# Tuning a minibinder against a Hymenobacter viral A-type inclusion protein

The binder covers a mostly helical surface on this Hymenobacter protein, annotated as a viral A-type inclusion protein. Methionines and aromatic side chains lie among charged residues there, with a short loop at one edge. The 63-residue minibinder meets this surface with its second and third helices and the loop between them.

Target sequence, possibly a single domain: MFTFRPSLLLAVGCAALVAACGSGPTEQQQVEAAEKAVLASHDTLMAQMGQLYDLRQKLQKSPGPDTVLAGRQRRNLLQADAAMMGWMHQYRKPADSVAAAAKLRYFAGQQQKIDSVGRLMRQNLDSAKLVLQLAAPSSNAPAQ

Starting binder: MKITEEEFKRFLLELLKAGKVSEKEAAAVFSAFESVNIEMDEDELEFLYGFFERQAEKKEAAQ

The predicted pose of the binder on its target:
């Protein structure tokens, strides 16, 4: 319910419509908050890689009757892994000498990129769960 | 500077021995590394190490 006040500390990338009344954080505090938000997003998604791994292993071990569908879903999960590794490969913490405004723009861009990775990972996690339900042995069990 | 698959395995094994990563987490990360044609360097290893340290701290706090 109070999402707007915490997001004032992460105003990078927000439209100019975000109105902050009263004293806001210093420029240094804004940079630190933006960096922490990017790292938090990264850490959340990295923590989900175990689940992507489990789903890939299940699809390989028990692909069900439609092996083409299961194989495609495994490759799509690998593409989500590749997106996360690719993000980590291009991310570089800005040097201390970089101006704060440039740091804020950098972290805003990186936040958008890691958010896009997150959407791809969520889509493939959801899709893989459905494919595994279809791959499961028939569940036409007799009544209850 | 590039790291080899063997060097990455050793990196993950040291984290396992230190209790900073689980077997499943290590397997997931290693599998992702194998699945991409991206060369990692020592700076990326340090970034990844920072992640595992933060995760270990969160797990201790939650227990």
């Amino acid at each position: 319910m109070f999402t707007f006040r915490p997001s004032l500390l992460l105003a990078v990338g927000c439209a100019a419509l975000v109105a902050a009344c009263g004293s806001g954080p210093t420029e240094q505090q804004q940079v630190e908050a933006a960096e922490k938000a990017v790292l938090a997003s990264h850490d959340t998604l990295m923590a989900q890689m175990g689940q992507l791994y489990d789903l890939r292993q299940k699809l390989q071990k028990s692909p069900g009757p439609d092996t083409v569908l299961a194989g495609r879903q495994r490759r799509n999960l690998l593409q989500a892994d590749a997106a996360m590794m690719g993000w980590m490969h291009q991310y570089r913490k800005p040097a201390d000498s970089v101006a704060a405004a440039a740091k804020l723009r950098y972290f805003a861009g990186q936040q958008q990129k890691i958010d896009s990775v997150g959407r791809l990972m969520r889509q493939n996690l959801d899709s893989a769960k459905l494919v595994l339900q279809l791959a499961a042995p028939s569940s036409n069990a007799p009544a209850q | 500077m590039k790291i080899t698959e063997e060097e990455f395995k050793r990196f993950l094994l040291e984290l396992l021995k230190a209790g900073k990563v689980s077997e499943k987490e290590a397997a997931a990360v290693f599998s992702a590394f194998e699945s991409v044609n991206i060369e990692m360097d020592e700076d990326e290893l340090e970034f990844l190490y920072g992640f595992f340290e933060r995760q270990a701290e969160k797990k201790e706090a939650a227990q």

Every structure and outcome here reflects a prediction model's view of the interface, not a lab measurement. Each step applies script-chosen substitutions to the working design, meaning the best binder so far. Numbered positions always belong to the binder.

## Step 1

We begin with K to S at position 24, S to N at 31 and D to T at 41. K24 rests against target G50, S31 touches target Y53 and hydrogen-bonds to target R56, and D41 forms a salt bridge with target R92.

Under these substitutions, predicted affinity moves downward. N31 keeps the serine's contacts, but the shorter S24 and uncharged T41 find no stable partners, which may explain the decline here.

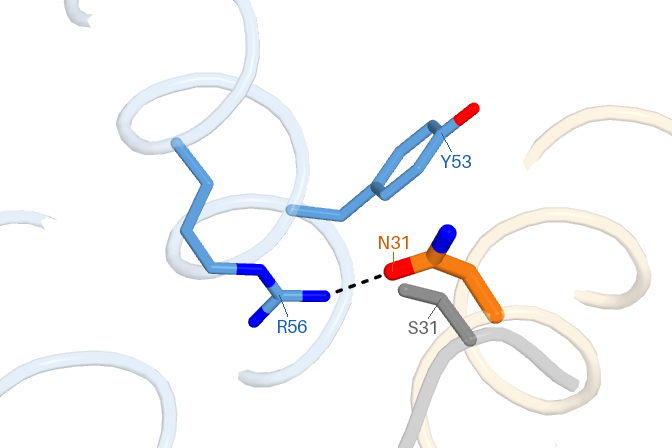
S to N at position 31 beside target Y53 and R56, with the old side chain gray, the new one orange and target residues blue. Throughout, dashed lines are the polar contacts of just the one model drawn; the description keeps to bonds found in a majority of the models.

## Step 2

Next come K to S at position 24, F to L at 47 and Q to E at 55. K24 touches target G50, F47 sits among target L39, H42, W87, M88 and Y91, and Q55 grazes target A47.

The set makes predicted binding much weaker. The model cannot place the variant reliably, so contacts offer no explanation. The starting design stays.

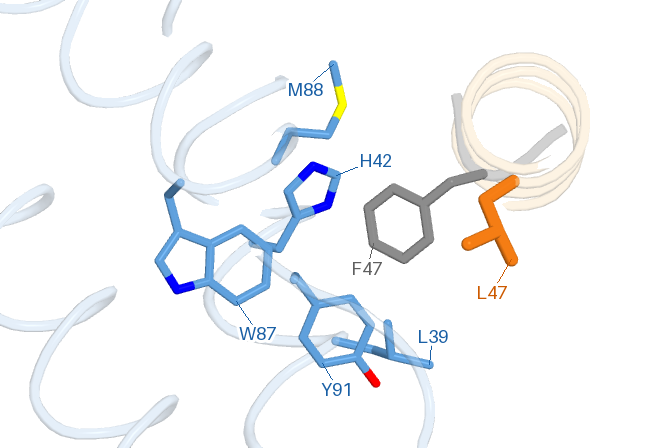
F to L at position 47, overlaid on the earlier pose, with target L39, H42, W87, M88 and Y91.

## Step 3

Here we have A to W at position 27, A to F at 32 and R to N at 54. A27 touches target Y53, A32 lies against target D81 and M85, and R54 pairs with target D43.

Against the working design, the prediction is far weaker, with no trustworthy binding arrangement. Aromatic rings may crowd spaces that held only methyl groups, and asparagine cannot form the salt bridge.

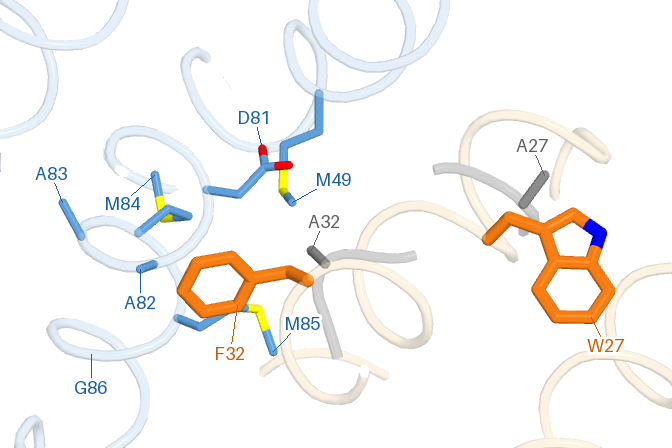
A to F at position 32 and A to W at 27, overlaid on the earlier pose, near target M49, D81 and M85.

## Step 4

Take A to I at position 28, E to I at 44 and F to Y at 51. A28 contacts target M49 and Y53, E44 hydrogen-bonds to target H89, and F51 lies across target H42, D43 and M46.

With these, computed affinity moves downward. I28 trades target Y53 for G50, I44 touches target M88 and H89 without a hydrogen bond, and Y51 loses target H42. Target R56 switches from binder S31 to S35, suggesting that helix 2 shifts to accommodate isoleucine.

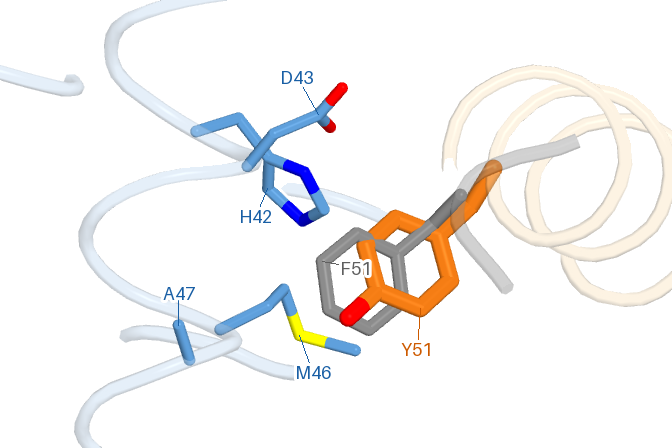
F to Y at position 51 with target H42, D43, M46 and A47.

## Step 5

This step combines F to M at position 33, F to D at 47 and K to R at 58. F33 only brushes target M85, as K58 does target D43, while F47 occupies the pocket around target W87, M88 and Y91.

The combination makes modelled binding much weaker and leaves the placement uncertain. Aspartate is the likeliest cause, since burying a charge in a largely hydrophobic pocket is costly.

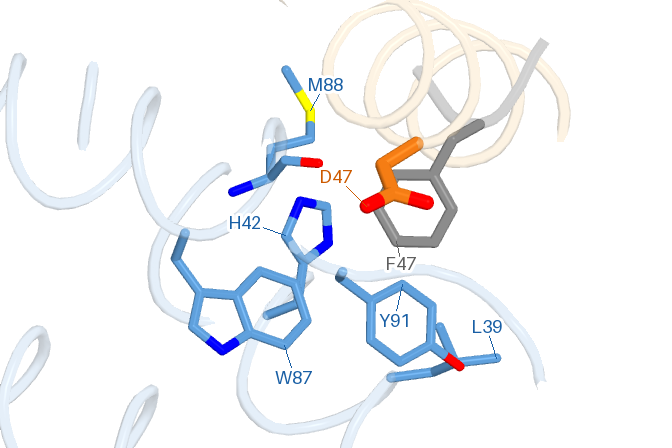
F to D at position 47, overlaid on the earlier pose, among target L39, H42, W87, M88 and Y91.

## Step 6

Consider A to L at position 27, A to P at 28 and E to M at 44. Both alanines touch target Y53, A28 also meets target M49, and E44 hydrogen-bonds to target H89.

Versus the working design, expected binding is weaker. L27 loses its contact, while P28 retains its partners and adds target G50. M44 touches target M88 and H89 but drops the hydrogen bond, and binder D41 loses its salt bridge. Those losses, or proline straining the helix, could be responsible.

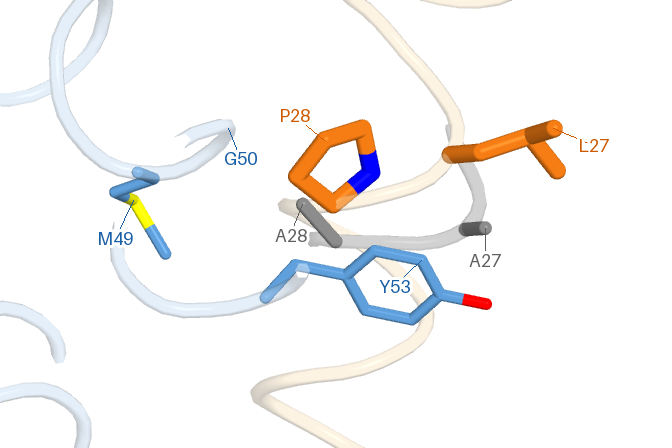
A to P at position 28 and A to L at 27 beside target M49, G50 and Y53.

## Step 7

The substitutions are E to P at position 39, R to A at 54 and Q to H at 55. In the loop, E39 hydrogen-bonds through its backbone to target H89. R54 pairs with target D43, and Q55 skims target A47.

Under this set, predicted affinity falls sharply, and no dependable pose emerges. Proline may distort the loop, while alanine gives up the salt bridge.

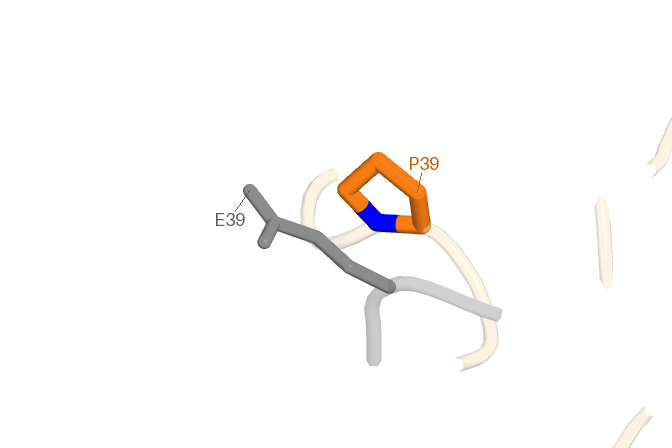
E to P at position 39, overlaid on the earlier pose, with no target residue near enough to draw.

## Step 8

Now try K to S at position 24, F to L at 47 and L to M at 48. K24 meets target G50, F47 fills the pocket between target L39 and Y91, and L48 touches target M88.

Together they make computed binding much weaker. S24 disengages, L47 loses only target L39, and M48 adds target M46. Binder A32, V36 and I38 also shed contacts, but these modest rearrangements do not readily explain so large a drop.

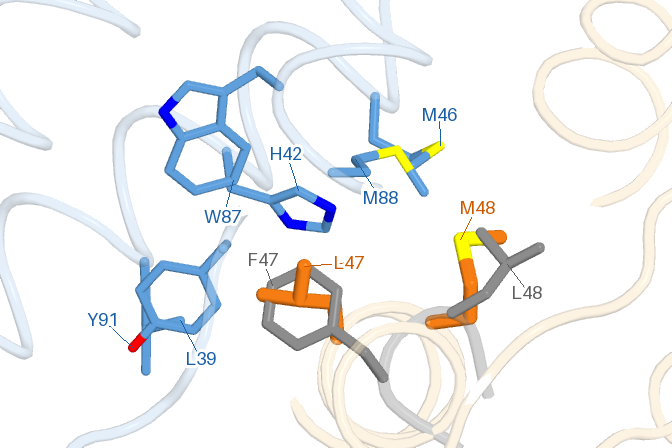
F to L at position 47 and L to M at 48 with target H42, M46, W87, M88 and Y91.

## Step 9

This variant has A to R at position 32, E to D at 44 and F to L at 51. A32 sits against target D81 and M85, E44 bonds to target H89, and F51 covers target H42, D43 and M46.

Compared with the working design, it is predicted to be far weaker, and its position is unresolved. Arginine may be too bulky, as phenylalanine may have been in step 3, and the other replacements shorten contacting side chains.

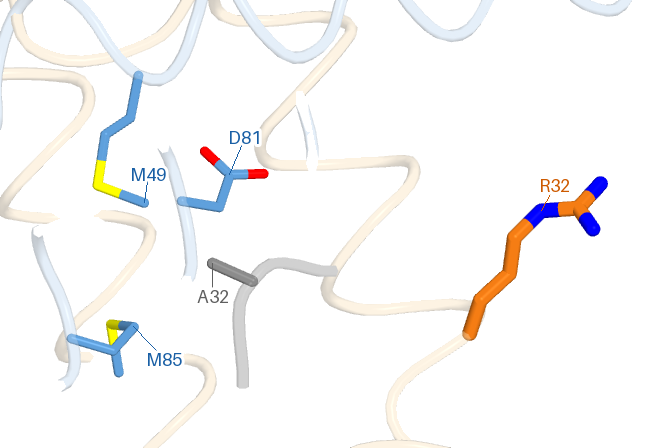
A to R at position 32, overlaid on the earlier pose, near target M49, D81 and M85.

## Step 10

Three side chains shrink: A to G at position 28, V to A at 36 and F to L at 47. A28 touches target M49 and Y53, V36 meets target A82 and M85, and F47 sits in its pocket.

Under these substitutions, modelled affinity moves downward. G28 makes only glancing contact, A36 makes none consistently, and L47 retains just target M88 and Y91. The thinner packing probably outweighs a new salt bridge between binder D43 and target R92.

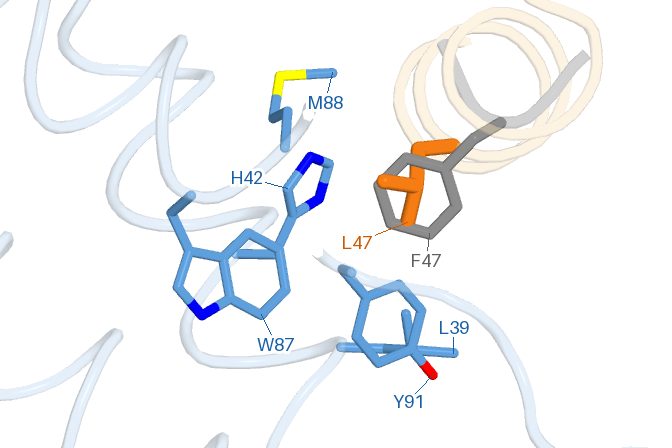
F to L at position 47 with target L39, H42, W87, M88 and Y91.

## Step 11

Next are E to L at position 25, D to T at 41 and F to L at 47. E25 has no regular partner, D41 pairs with target R92, and F47 occupies the same pocket.

The set makes predicted binding much stronger, and all three carry into the new working design. L25 reaches target M49, T41 leans against target R92, and L47 keeps target H42, W87, M88 and Y91. Binder L48 gains target M46, although S31 loses its hydrogen bond.

The substitutions at 41 and 47 both appeared in losing variants, so L25 is a plausible contributor: leucine suits a methionine surface better than glutamate does. Its effect is not isolated, however.

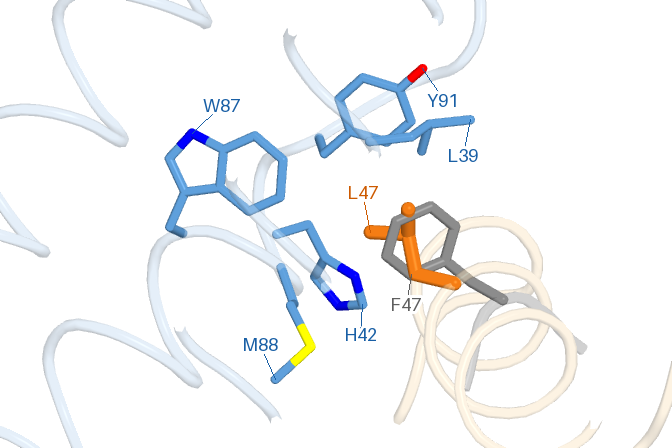
F to L at position 47 amid target L39, H42, W87, M88 and Y91.

## Step 12

On that background come A to V at position 27, E to K at 44 and R to P at 54. A27 touches target Y53, E44 contacts target M88 and bonds to H89, and R54 pairs with target D43.

Against the working design, expected binding is far weaker, with no credible pose. Lysine reverses a charge near target R92, and proline removes a salt bridge and may disrupt helix 3.

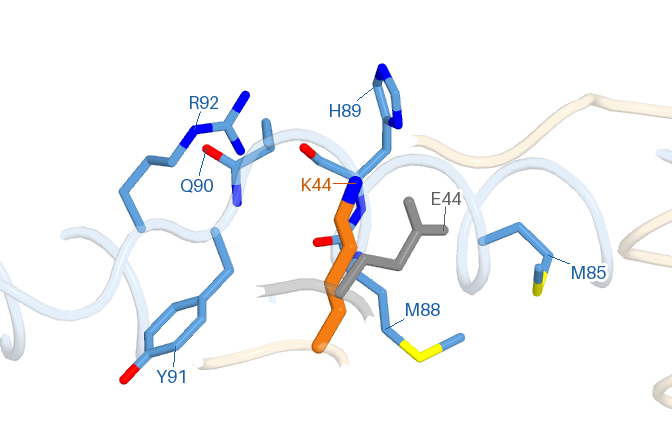
E to K at position 44, overlaid on the earlier pose, near target M88, H89 and R92.

## Step 13

Here the substitutions are L to M at position 25, L to H at 48 and Q to K at 55. L25 touches target M49, L48 lies against target M46 and M88, and Q55 grazes target A47.

With them, computed affinity moves steeply downward. M25 adds target M46 and H48 keeps its neighbours, while K55 disengages and binder K24 loses target G50. Polar histidine may sit poorly between methionines, though the contacts alone explain little.

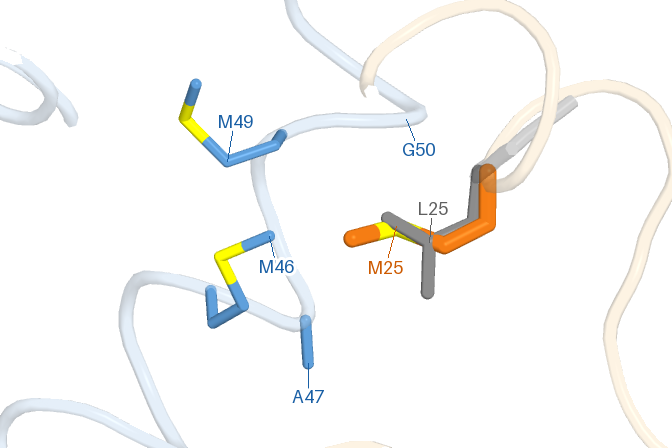
L to M at position 25 with target M46, A47, M49 and G50.

## Step 14

Take K to R at position 24, D to S at 43 and F to A at 51. In the working design, K24 touches target G50 and forms a salt bridge with target D54. Binder D43 rests against target R92, and F51 covers target D43, M46 and A47.

These make modelled binding much weaker. R24 preserves the lysine's contacts, and S43 hydrogen-bonds to the backbone of target Y91. A51 retains only target M46, which binder L48 loses, so the missing ring is the likeliest cause.

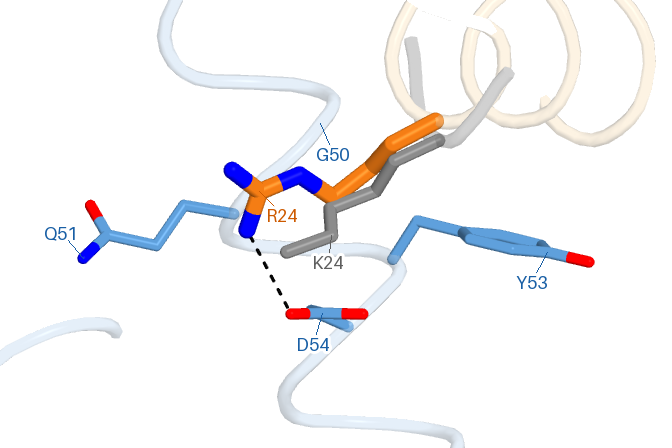
K to R at position 24 beside target G50, Q51, Y53 and D54.

## Step 15

This step brings K to S at position 24, S to D at 31 and F to M at 33. K24 meets target G50 and D54, S31 touches target Y53, and F33 has no lasting contact.

Versus the working design, predicted binding is stronger, and all three are kept. S24 still touches target G50 and hydrogen-bonds to D54. D31 stays against target Y53 and adds a salt bridge with R56, binder L25 gains target G50, and M33 remains unengaged.

The new charge pair may drive the gain. S24 found no partner in steps 1 and 8, so its value seems to depend on context.

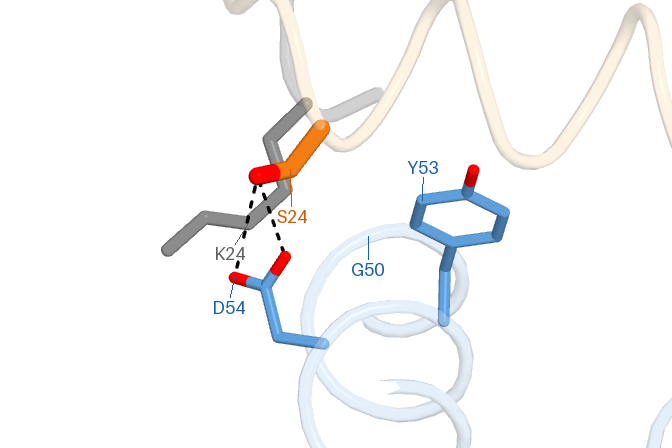
K to S at position 24 with target G50, Y53 and D54.

## Step 16

Now consider D to N at position 31, N to G at 37 and Q to E at 55. D31 touches target Y53 and pairs with R56, while N37 and Q55 lack consistent partners.

Under these substitutions, expected affinity drops sharply and the pose becomes unreliable. Neutralizing D31 may contribute, but uncharged serine was tolerated there, so a looser loop or the added glutamate could also matter.

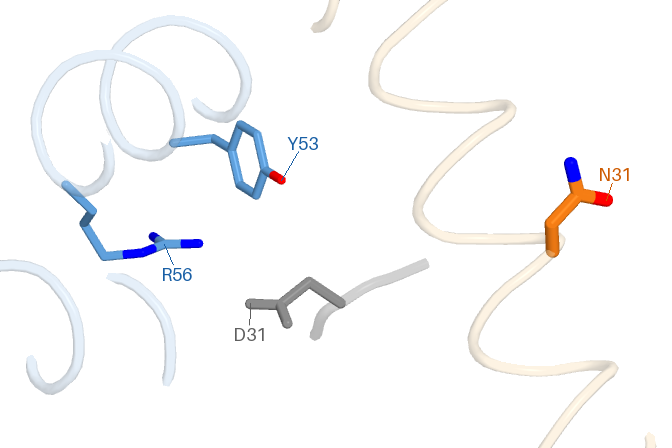
D to N at position 31, overlaid on the earlier pose, beside target Y53 and R56.

## Step 17

The substitutions are L to F at position 25, D to F at 43 and F to I at 51. L25 touches target M49 and G50, binder D43 meets target R92, and F51 spans target D43, M46 and A47.

The combination makes predicted binding much weaker. F25 shifts to target M46, F43 stays by target R92, and I51 touches target H42 and M46. Binder L48 and F52 both lose target M46, suggesting disturbed packing around that methionine.

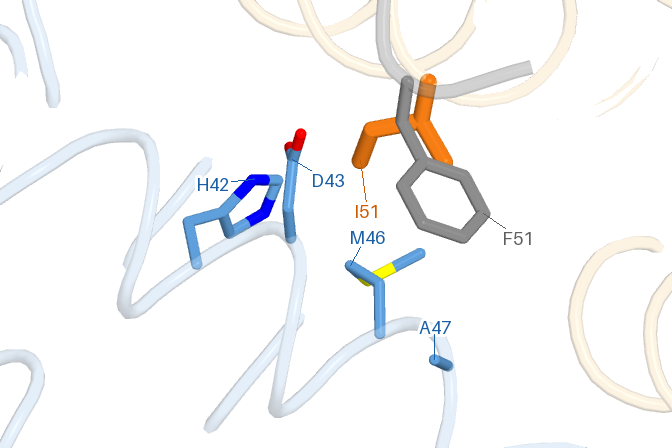
F to I at position 51 with target H42, D43, M46 and A47.

## What the predictions favor

The best design comes from step 15 and carries S24, L25, D31, M33, T41 and L47. It has a confidently modelled interface and is predicted to bind much more strongly than the start.

Final binder: MKITEEEFKRFLLELLKAGKVSESLAAAVFDAMESVNIEMTEDELELLYGFFERQAEKKEAAQ

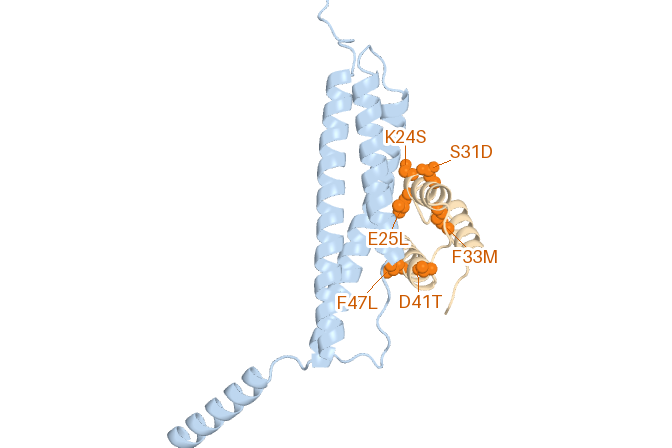
The final complex, with the target pale blue, the binder pale orange and side chains that differ from the start as orange spheres.

Because substitutions always come in groups, individual preferences are inferences. The predictions favor hydrophobic coverage of target M46, M49 and M88, supplied by binder L25, L48, F51 and F52. Position 47 suits leucine or phenylalanine against target H42, M88 and Y91. Small alanines at 27, 28 and 32 fit close to target Y53, M49 and M85.

Around that core, the predictions favor matched polar partners: binder D31 with target R56, S24 with target D54, E44 with target H89, and R54 with target D43. Binder I38 rests against target H89, and binder T41 and D43 against target R92.

Every variant that replaces binder E44, F51 or R54 fares worse in the predictions. The results also argue against bulk at 27, 28 and 32, polar or charged side chains at 47 and 48, and proline in the contacting helices or their connecting loop.